A tryptophan on one of the target's helices marked the site, along with two loop phenylalanines and several lysines and arginines. The target was a DM2 domain-containing protein from flowering plants (Mesangiospermae), and the binder was an 81-residue helical miniprotein. All structures and outcomes below came from computation, and none was measured in an experiment.

Target sequence: MLSSGSIKPAQKERKPKKEREASDESPRKGKRQKGSTGFLAPLQLSDALMKFIGTGETELPRSDVVKRIWDYIKENNLQDPADKRNIICDEKLKELFEVDYFTGFTVSKLLTAHFIKMK

Starting binder: SEKELKRRKRRVKRKMRRLKRKVKRIVKGYSEEMEEKAEDLMEEQEALLDSGPNEMVDDVADEYQKQLDELIAAYKKLKAQ

The two are predicted to dock like this:
């Protein structure tokens, strides 16, 4: 079922399935078109990012991936106890980002290489 | 408290929107791409506010300002050439 003609991402929840389909955005009509092609648009994932996520998706919005990275960081207690704004990578995160340590403000920059440009 | 945290996050989002509007006025008429970059940067910081550690909330607006200053500086360098 194609989103352009058959299905509308009107809501986040497709009620019977837990897909990320529900539209939880209220009417932000002035920027809706830009949001659909920008940060919220699904992009193809690199092989390394697909391996990190491990759930089989080949495309995800950047916003969803950022959330999954932070959930992983929190669940695995990777915040530096001396400064919780910074992250000490475990082996899995090192494999993805190729650094041992980073500031939380750079997560989106580190992820940029892992989204495949459509052009 | 959770309610206070949500209020702080809303304040930070409002501050970022004001900063974004200021940058858009500076670059208006020169590059639609630069306006889109400012929007993308704000969305990245909002995702950090929503999903990131609470310890970063008070610093998000300052980081966004820094990112916008870098964007403006890059724009001015291109304009000067």
């Amino acid at each position: 079922m194609l989103s352009s003609g058959s299905i509308k991402p009107a809501q986040k929840e497709r009620k019977p399935k837990k897909e990320r389909e529900a539209s939880d955005e209220s009417p932000r009509k002035g920027k809706r078109q830009k949001g659909s092609t920008g940060f919220l648009a699904p992009l193809q994932l690199s092989d390394a990012l697909m391996k990190f996520i491990g759930t089989g998706e080949t495309e995800l919005p950047r916003s969803d991936v950022v959330k999954r990275i932070w959930d992983y960081i929190k669940e695995n207690n990777l915040q530096d106890p001396a400064d919780k704004r910074n992250i000490i990578c475990d082996e899995k995160l090192k494999e993805l980002f190729e650094v041992d340590y980073f500031t939380g403000f750079t997560v989106s920059k580190l992820l940029t290489a892992h989204f495949i440009k459509m052009k | 408290s959770e309610k206070e945290l949500k209020r702080r996050k809303r304040r930070v989002k409002r501050k970022m929107r004001r900063l974004k509007r200021k940058v858009k006025r500076i670059v208006k008429g020169y590059s639609e791409e630069m306006e889109e970059k400012a929007e993308d940067l704000m969305e990245e910081q909002e995702a950090l506010l929503d999903s990131g550690p609470n310890e970063m909330v008070d610093d998000v607006a300052d980081e966004y300002q820094k990112q916008l200053d870098e964007l403006i500086a890059a724009y001015k360098k291109l304009k000067a050439q």

At the start, the binder's second helix laid Glu43, Glu44 and Ala47 against target Phe39, and Leu48 against target Trp70 and Phe105. At the turn, binder Ser51 and Gly52 made backbone hydrogen bonds to target Lys74. The third helix brought Met56, Asp59 and Glu63 to target Phe105. Each variant below changed the template, meaning the best binder up to that point.

## Variant 1

Ser51Asp with Glu55Trp was predicted to diminish binding sharply. Ser51 had touched target Lys67 and Lys74, and Glu55 had rested on target Lys84. The variant could not be placed reliably, so no new contacts explained the loss, and the starting design remained the template.

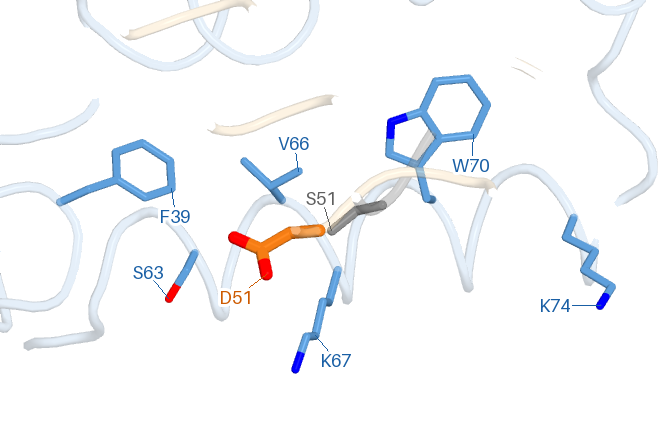
Ser51Asp near target Lys67, Trp70 and Lys74, with the old side chain gray, the new one orange and target residues blue. Each close-up shows one of several predicted models, with close polar atoms joined by dashes; the discussion ignores those that don't recur across predictions.

## Variant 2

Glu43Leu and Gly52Asp together came out behind in the prediction. Leu43 still lay on target Phe39, but Asp52 leaned on target Trp70 in place of glycine's hydrogen bond to Lys74, and binder Ser51 left target Lys67. The disturbed turn seemed the likelier cause.

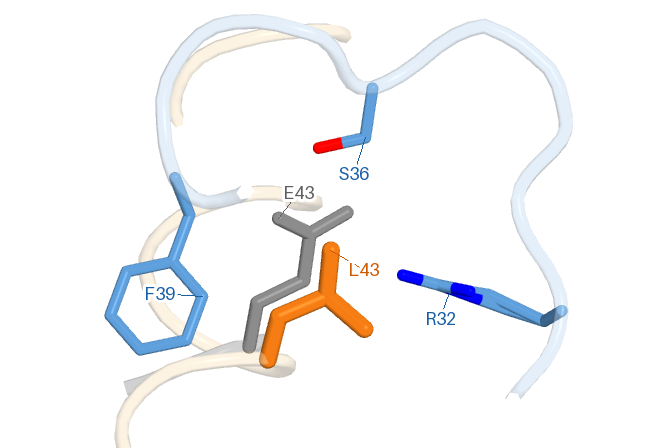
Glu43Leu beside target Arg32, Ser36 and Phe39.

## Variant 3

With Gly52Glu and Glu63Ile, computed binding went down steeply. The changes replaced the glycine bonded to target Lys74 and a glutamate lying on target Phe105. No dependable complex emerged, and their effects could not be separated.

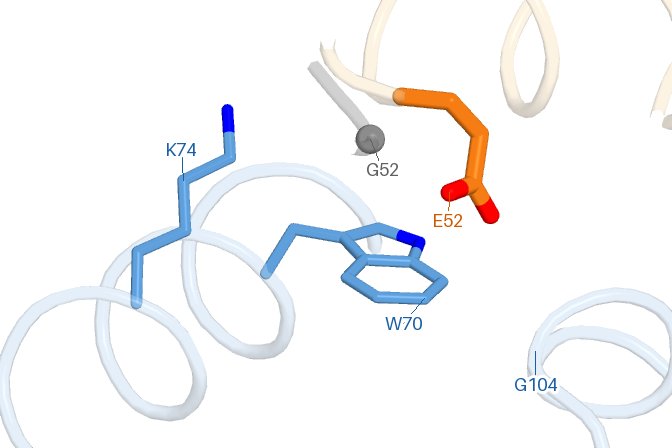
Gly52Glu, laid onto the template's pose, with target Trp70, Lys74 and Gly104.

## Variant 4

Gly52Gln alone was expected to reduce affinity greatly. The glycine's backbone had bonded to target Lys74, whereas the variant found no convincing placement. Glycine adopts backbone angles that other residues disfavor, and the turn probably relied on that freedom.

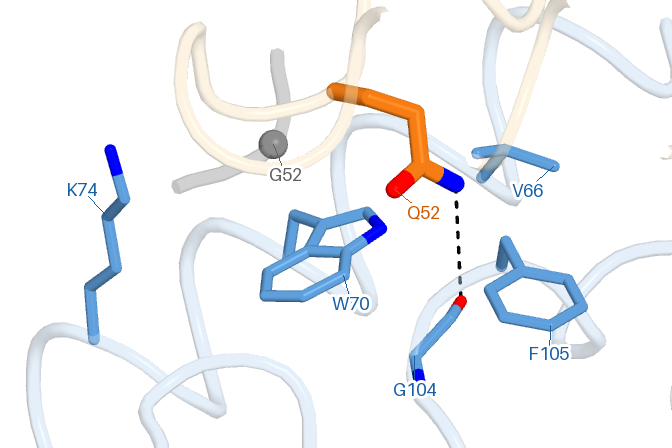
Gly52Gln near target Trp70, Lys74 and Phe105.

## Variant 5

Lys20Leu with Glu63His was predicted to boost binding, and both entered the template. Position 20, in the first helix, had no lasting target contact before or after. His63 lay on target Phe105 as glutamate had, while binder Met56 lost touch with target Trp70. An imidazole ring may have suited the phenyl ring better than a carboxylate, though this change was not tested alone.

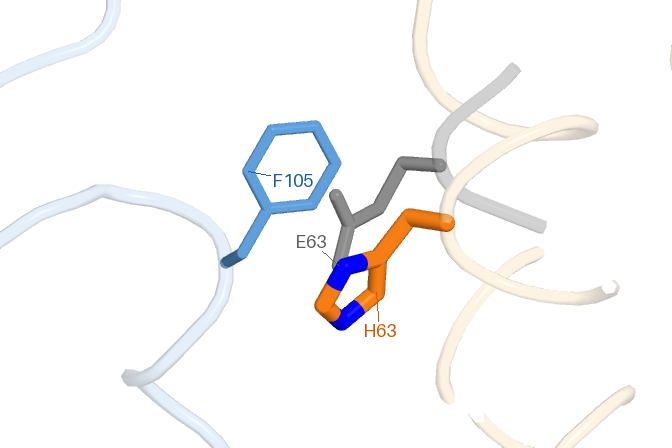
Glu63His beside target Phe105.

## Variant 6

Glu43Tyr came out ahead in the prediction and was carried forward. The tyrosine kept the contact with target Phe39 and also reached target Gln33. The binder shifted, and its Asp40 formed a salt bridge with target Arg62. Both the broader aromatic surface and the new charge pair plausibly helped.

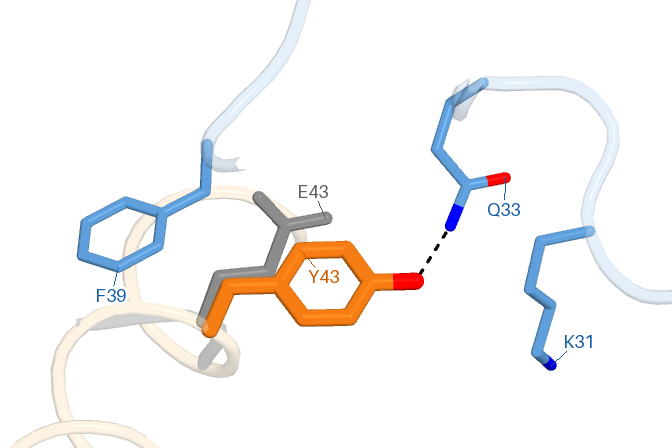
Glu43Tyr with target Lys31, Gln33 and Phe39, the old binder laid onto the new pose.

## Variant 7

The Glu55Asn variant was predicted to bind more weakly. Early in the third helix, Glu55 had rested on target Lys84; Asn55 met target Arg85 instead as the binder moved. Giving up a negative charge beside two basic residues was a likely cost.

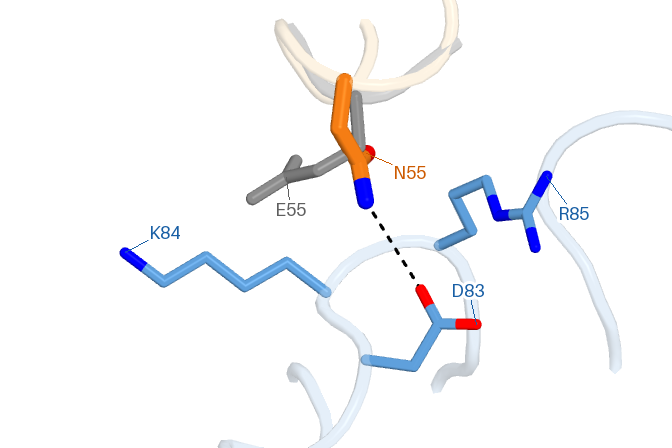
Glu55Asn with target Asp83, Lys84 and Arg85, the old binder laid onto the new pose.

## Variant 8

After Leu48His, computed binding went down. Leucine had sat against target Trp70 and Phe105, while histidine hydrogen-bonded to target Trp70 and Ser108 and touched Val107. The binder shifted, gaining contacts elsewhere but losing its salt bridge to target Arg62. The new hydrogen bonds apparently did not make up for leucine's nonpolar fit.

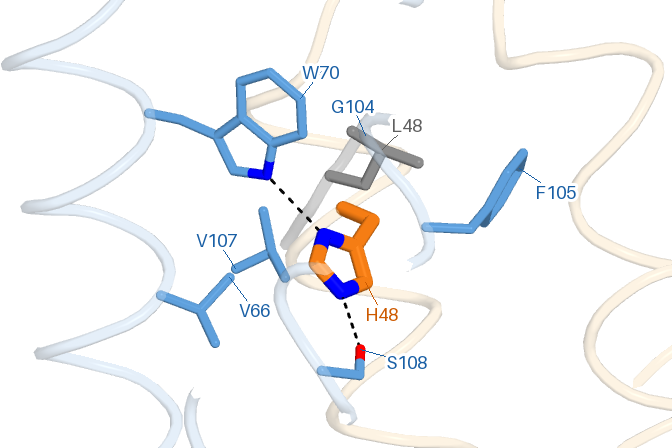
Leu48His among target Trp70, Phe105, Val107 and Ser108.

## Variant 9

Gly52His plus Asp59Glu came out far behind in the prediction. Gly52 had bonded to target Lys74, and Asp59 had paired with target Arg85 while touching Phe105. No trustworthy pose remained. Losing the glycine may have been enough, leaving the effect of the longer acid unknown.

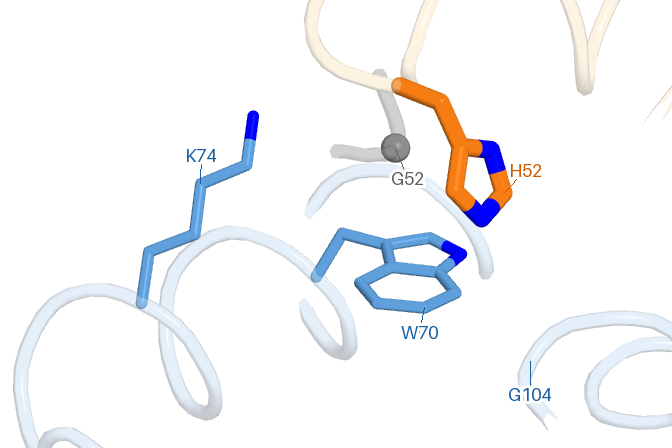
Gly52His, laid onto the template's pose, with target Trp70, Lys74 and Gly104.

## Variant 10

Leu48Val and Met56Gly were expected to reduce affinity severely. Val48 kept target Phe105 but no longer reached Trp70. Met56 had covered target Arg85, Gly104 and Phe105, whereas glycine only grazed Arg85. Despite new contacts along its second helix, the shifted binder lost the Arg62 salt bridge and Gly52's hydrogen bond to the target. Shrinking both side chains probably hollowed out the interface.

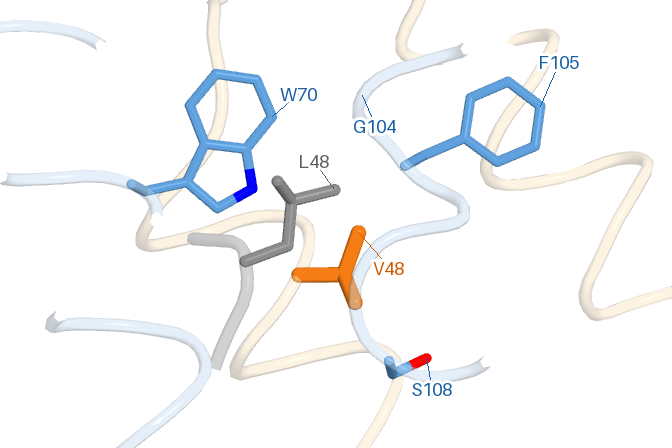
Leu48Val beside target Trp70, Gly104, Phe105 and Ser108.

## Variant 11

Pairing Glu36Pro with Met56Arg sent computed binding far down and left no credible placement. Glu36 had made no stable target contact, but proline could have disrupted the second helix. Arg56 would have put a positive charge where methionine had lain against target Arg85 and Phe105. Either could have been responsible.

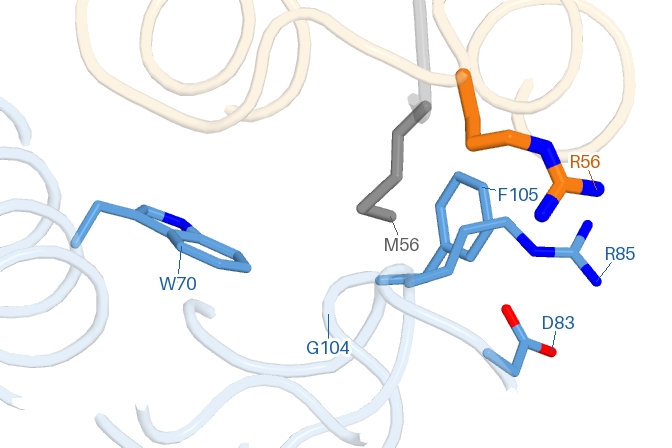
Met56Arg, laid onto the template's pose, near target Trp70, Arg85 and Phe105.

## Variant 12

With Glu33His and Glu55Arg, the design was predicted to bind much more weakly. Binder position 33 stayed out of regular contact. Glu55 had rested on target Lys84, while Arg55 came close to target Arg85, suggesting repulsion between like charges. The binder moved and lost its salt bridge to target Arg62.

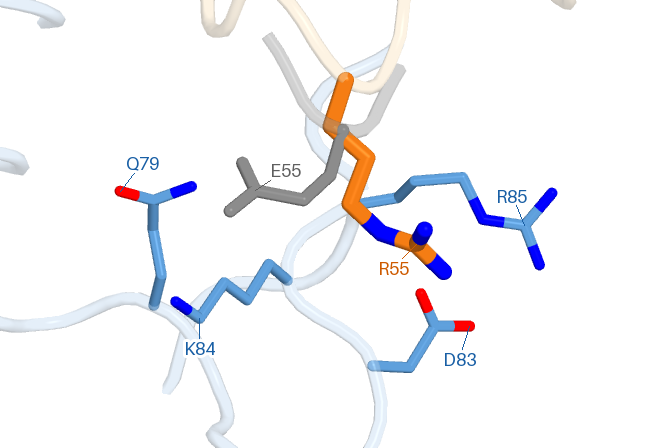
Glu55Arg near target Gln79, Asp83, Lys84 and Arg85.

## Variant 13

His63Ile was predicted to diminish binding. Both side chains lay against target Phe105, although the pose shifted, so the contacts gave no clear explanation. A flat ring may have fitted there better than a branched chain.

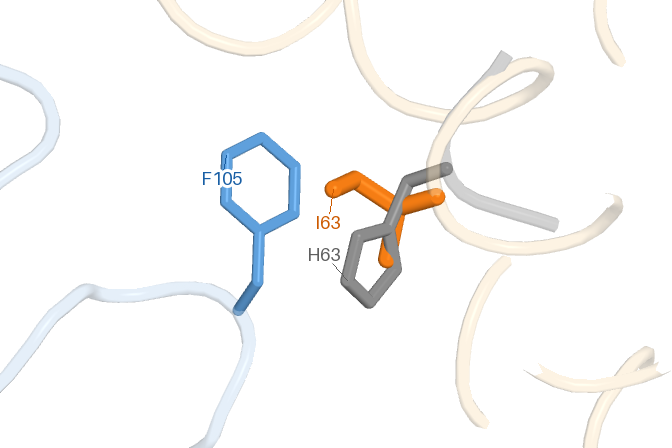
His63Ile beside target Phe105.

## Variant 14

Glu32Gln left computed binding essentially unchanged. Neither the acid nor the amide at this second-helix position engaged the target consistently, and the template kept Glu32.

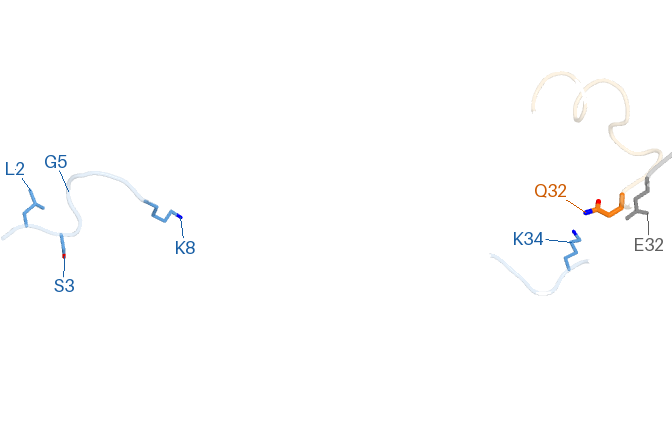
Glu32Gln with target Leu2, Ser3, Lys8 and Lys34.

## Variant 15

Ala47His with Ser51Val was expected to enhance affinity, and the pair joined the template. His47 kept alanine's contacts with target Phe39 and Val66, and also reached target Ser63, hydrogen-bonding to its backbone. Val51, like serine, touched target Lys67 and Trp70 and bonded through its backbone to Lys74. Both changes may have filled the site more fully, but their shares were not separated.

Elsewhere, binder Glu55 gained a hydrogen bond to target Gln79, Met56 returned to target Trp70, and Val60 met target Phe105. Binder Tyr43 left target Phe39 and now lay on Lys34, Glu44 left target Ser108, and the salt bridge to target Arg62 was lost.

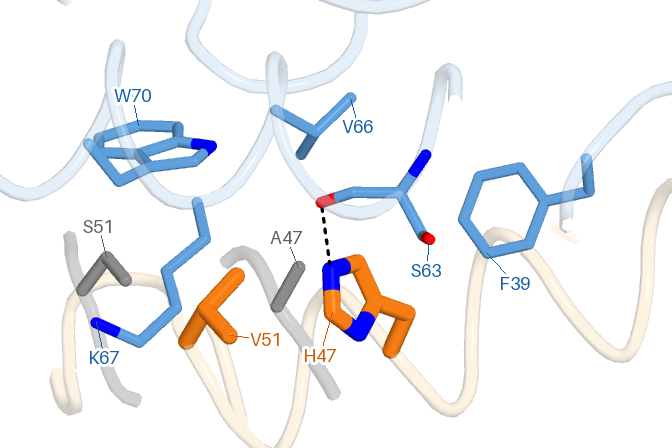
Ser51Val and Ala47His with target Phe39, Ser63, Val66, Lys67 and Trp70.

## Variant 16

Glu39Asp and Leu48Gln came out behind in the prediction. Binder position 39 had no persistent contact in either form. Gln48 only brushed target Trp70 and Phe105, where leucine had sat firmly, although binder Glu44 gained a hydrogen bond to target Ser108. Lost nonpolar packing again seemed the likely reason.

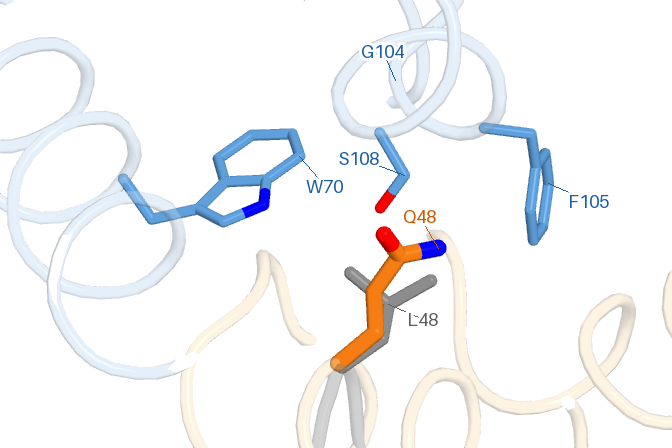
Leu48Gln with target Trp70, Phe105 and Ser108, the old binder laid onto the new pose.

## Variant 17

Tyr43Glu and His47Ala, restoring two starting residues, were expected to reduce affinity substantially. Position 43 went from target Lys34 back to Phe39, and alanine gave up target Ser63 and Val66. As the binder shifted, Glu55 lost target Gln79 and Val60 lost target Phe105. Val51 was still present, so it apparently could not sustain that arrangement alone.

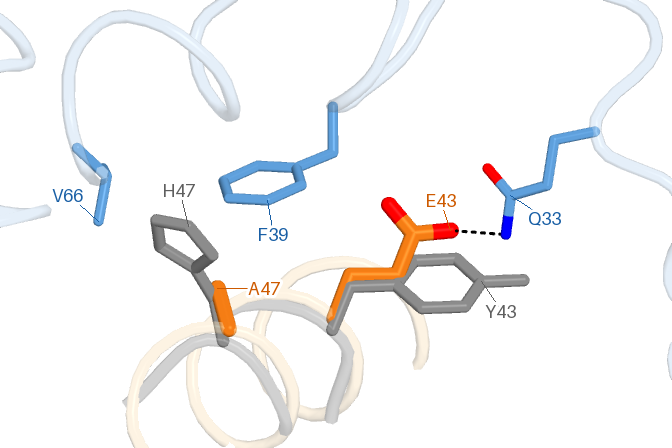
Tyr43Glu and His47Ala with target Gln33, Phe39 and Val66, the old binder laid onto the new pose.

## Variant 18

Following Val60Lys and His63Trp, computed binding went down sharply. Trp63 still lay on target Phe105, but Lys60 scarcely reached the ring that valine had touched. In the shifted pose, binder Leu48 traded target Phe105 for Val66, and Glu44 paired with target Arg62. Added charge, added bulk or both probably unsettled the packing around Phe105.

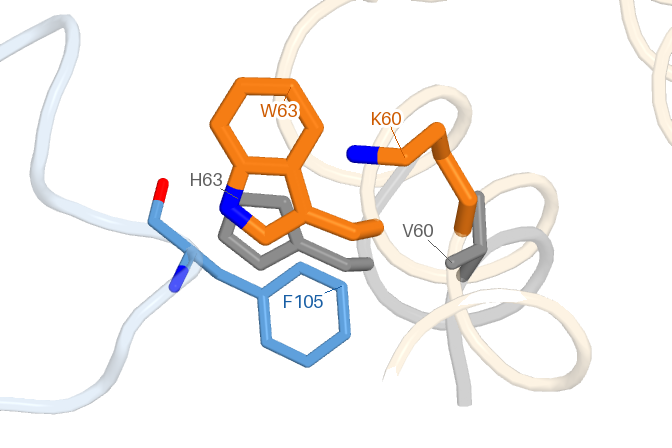
His63Trp and Val60Lys beside target Phe105.

## What the predictions favored

Variant 15 was the best design, carrying Lys20Leu, Glu43Tyr, Ala47His, Ser51Val and Glu63His. Its interface was modelled with confidence, and it was predicted to bind far more tightly than the start.

Final binder: SEKELKRRKRRVKRKMRRLLRKVKRIVKGYSEEMEEKAEDLMYEQEHLLDVGPNEMVDDVADHYQKQLDELIAAYKKLKAQ

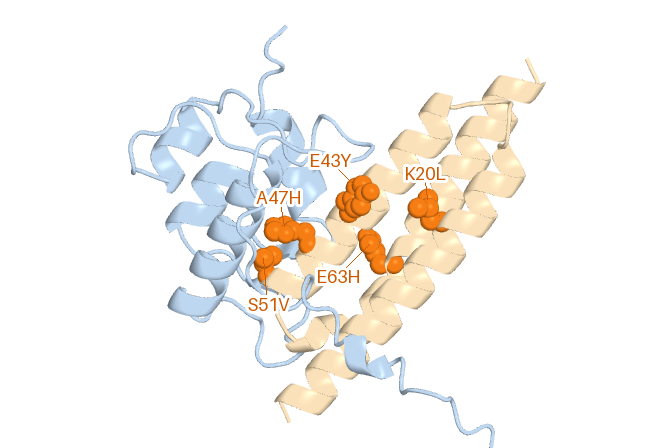
The final complex, with the target pale blue, the binder pale orange and side chains that differ from the start as orange spheres.

The predictions favored a nonpolar center, with binder Leu48 and Met56 against target Trp70 and Phe105, flanked by Val51, Val60 and the compact ring of His63. Along the second helix they favored tyrosine at 43 and, together with Val51, a histidine at 47 that reached the backbone of target Ser63. Glycine at 52 kept the turn bonded to target Lys74. Acidic residues suited the target's Lys84 and Arg85, with direct evidence for Glu55 and a modelled salt bridge for Asp59.

The changes to avoid, on these predictions, were any side chain at 52, a polar residue at 48, and loss of the negative charge at 55. Paired changes also argued, less directly, against shrinking 48 and 56, placing positive charges at 56 or 60, and putting a bulky tryptophan at 63.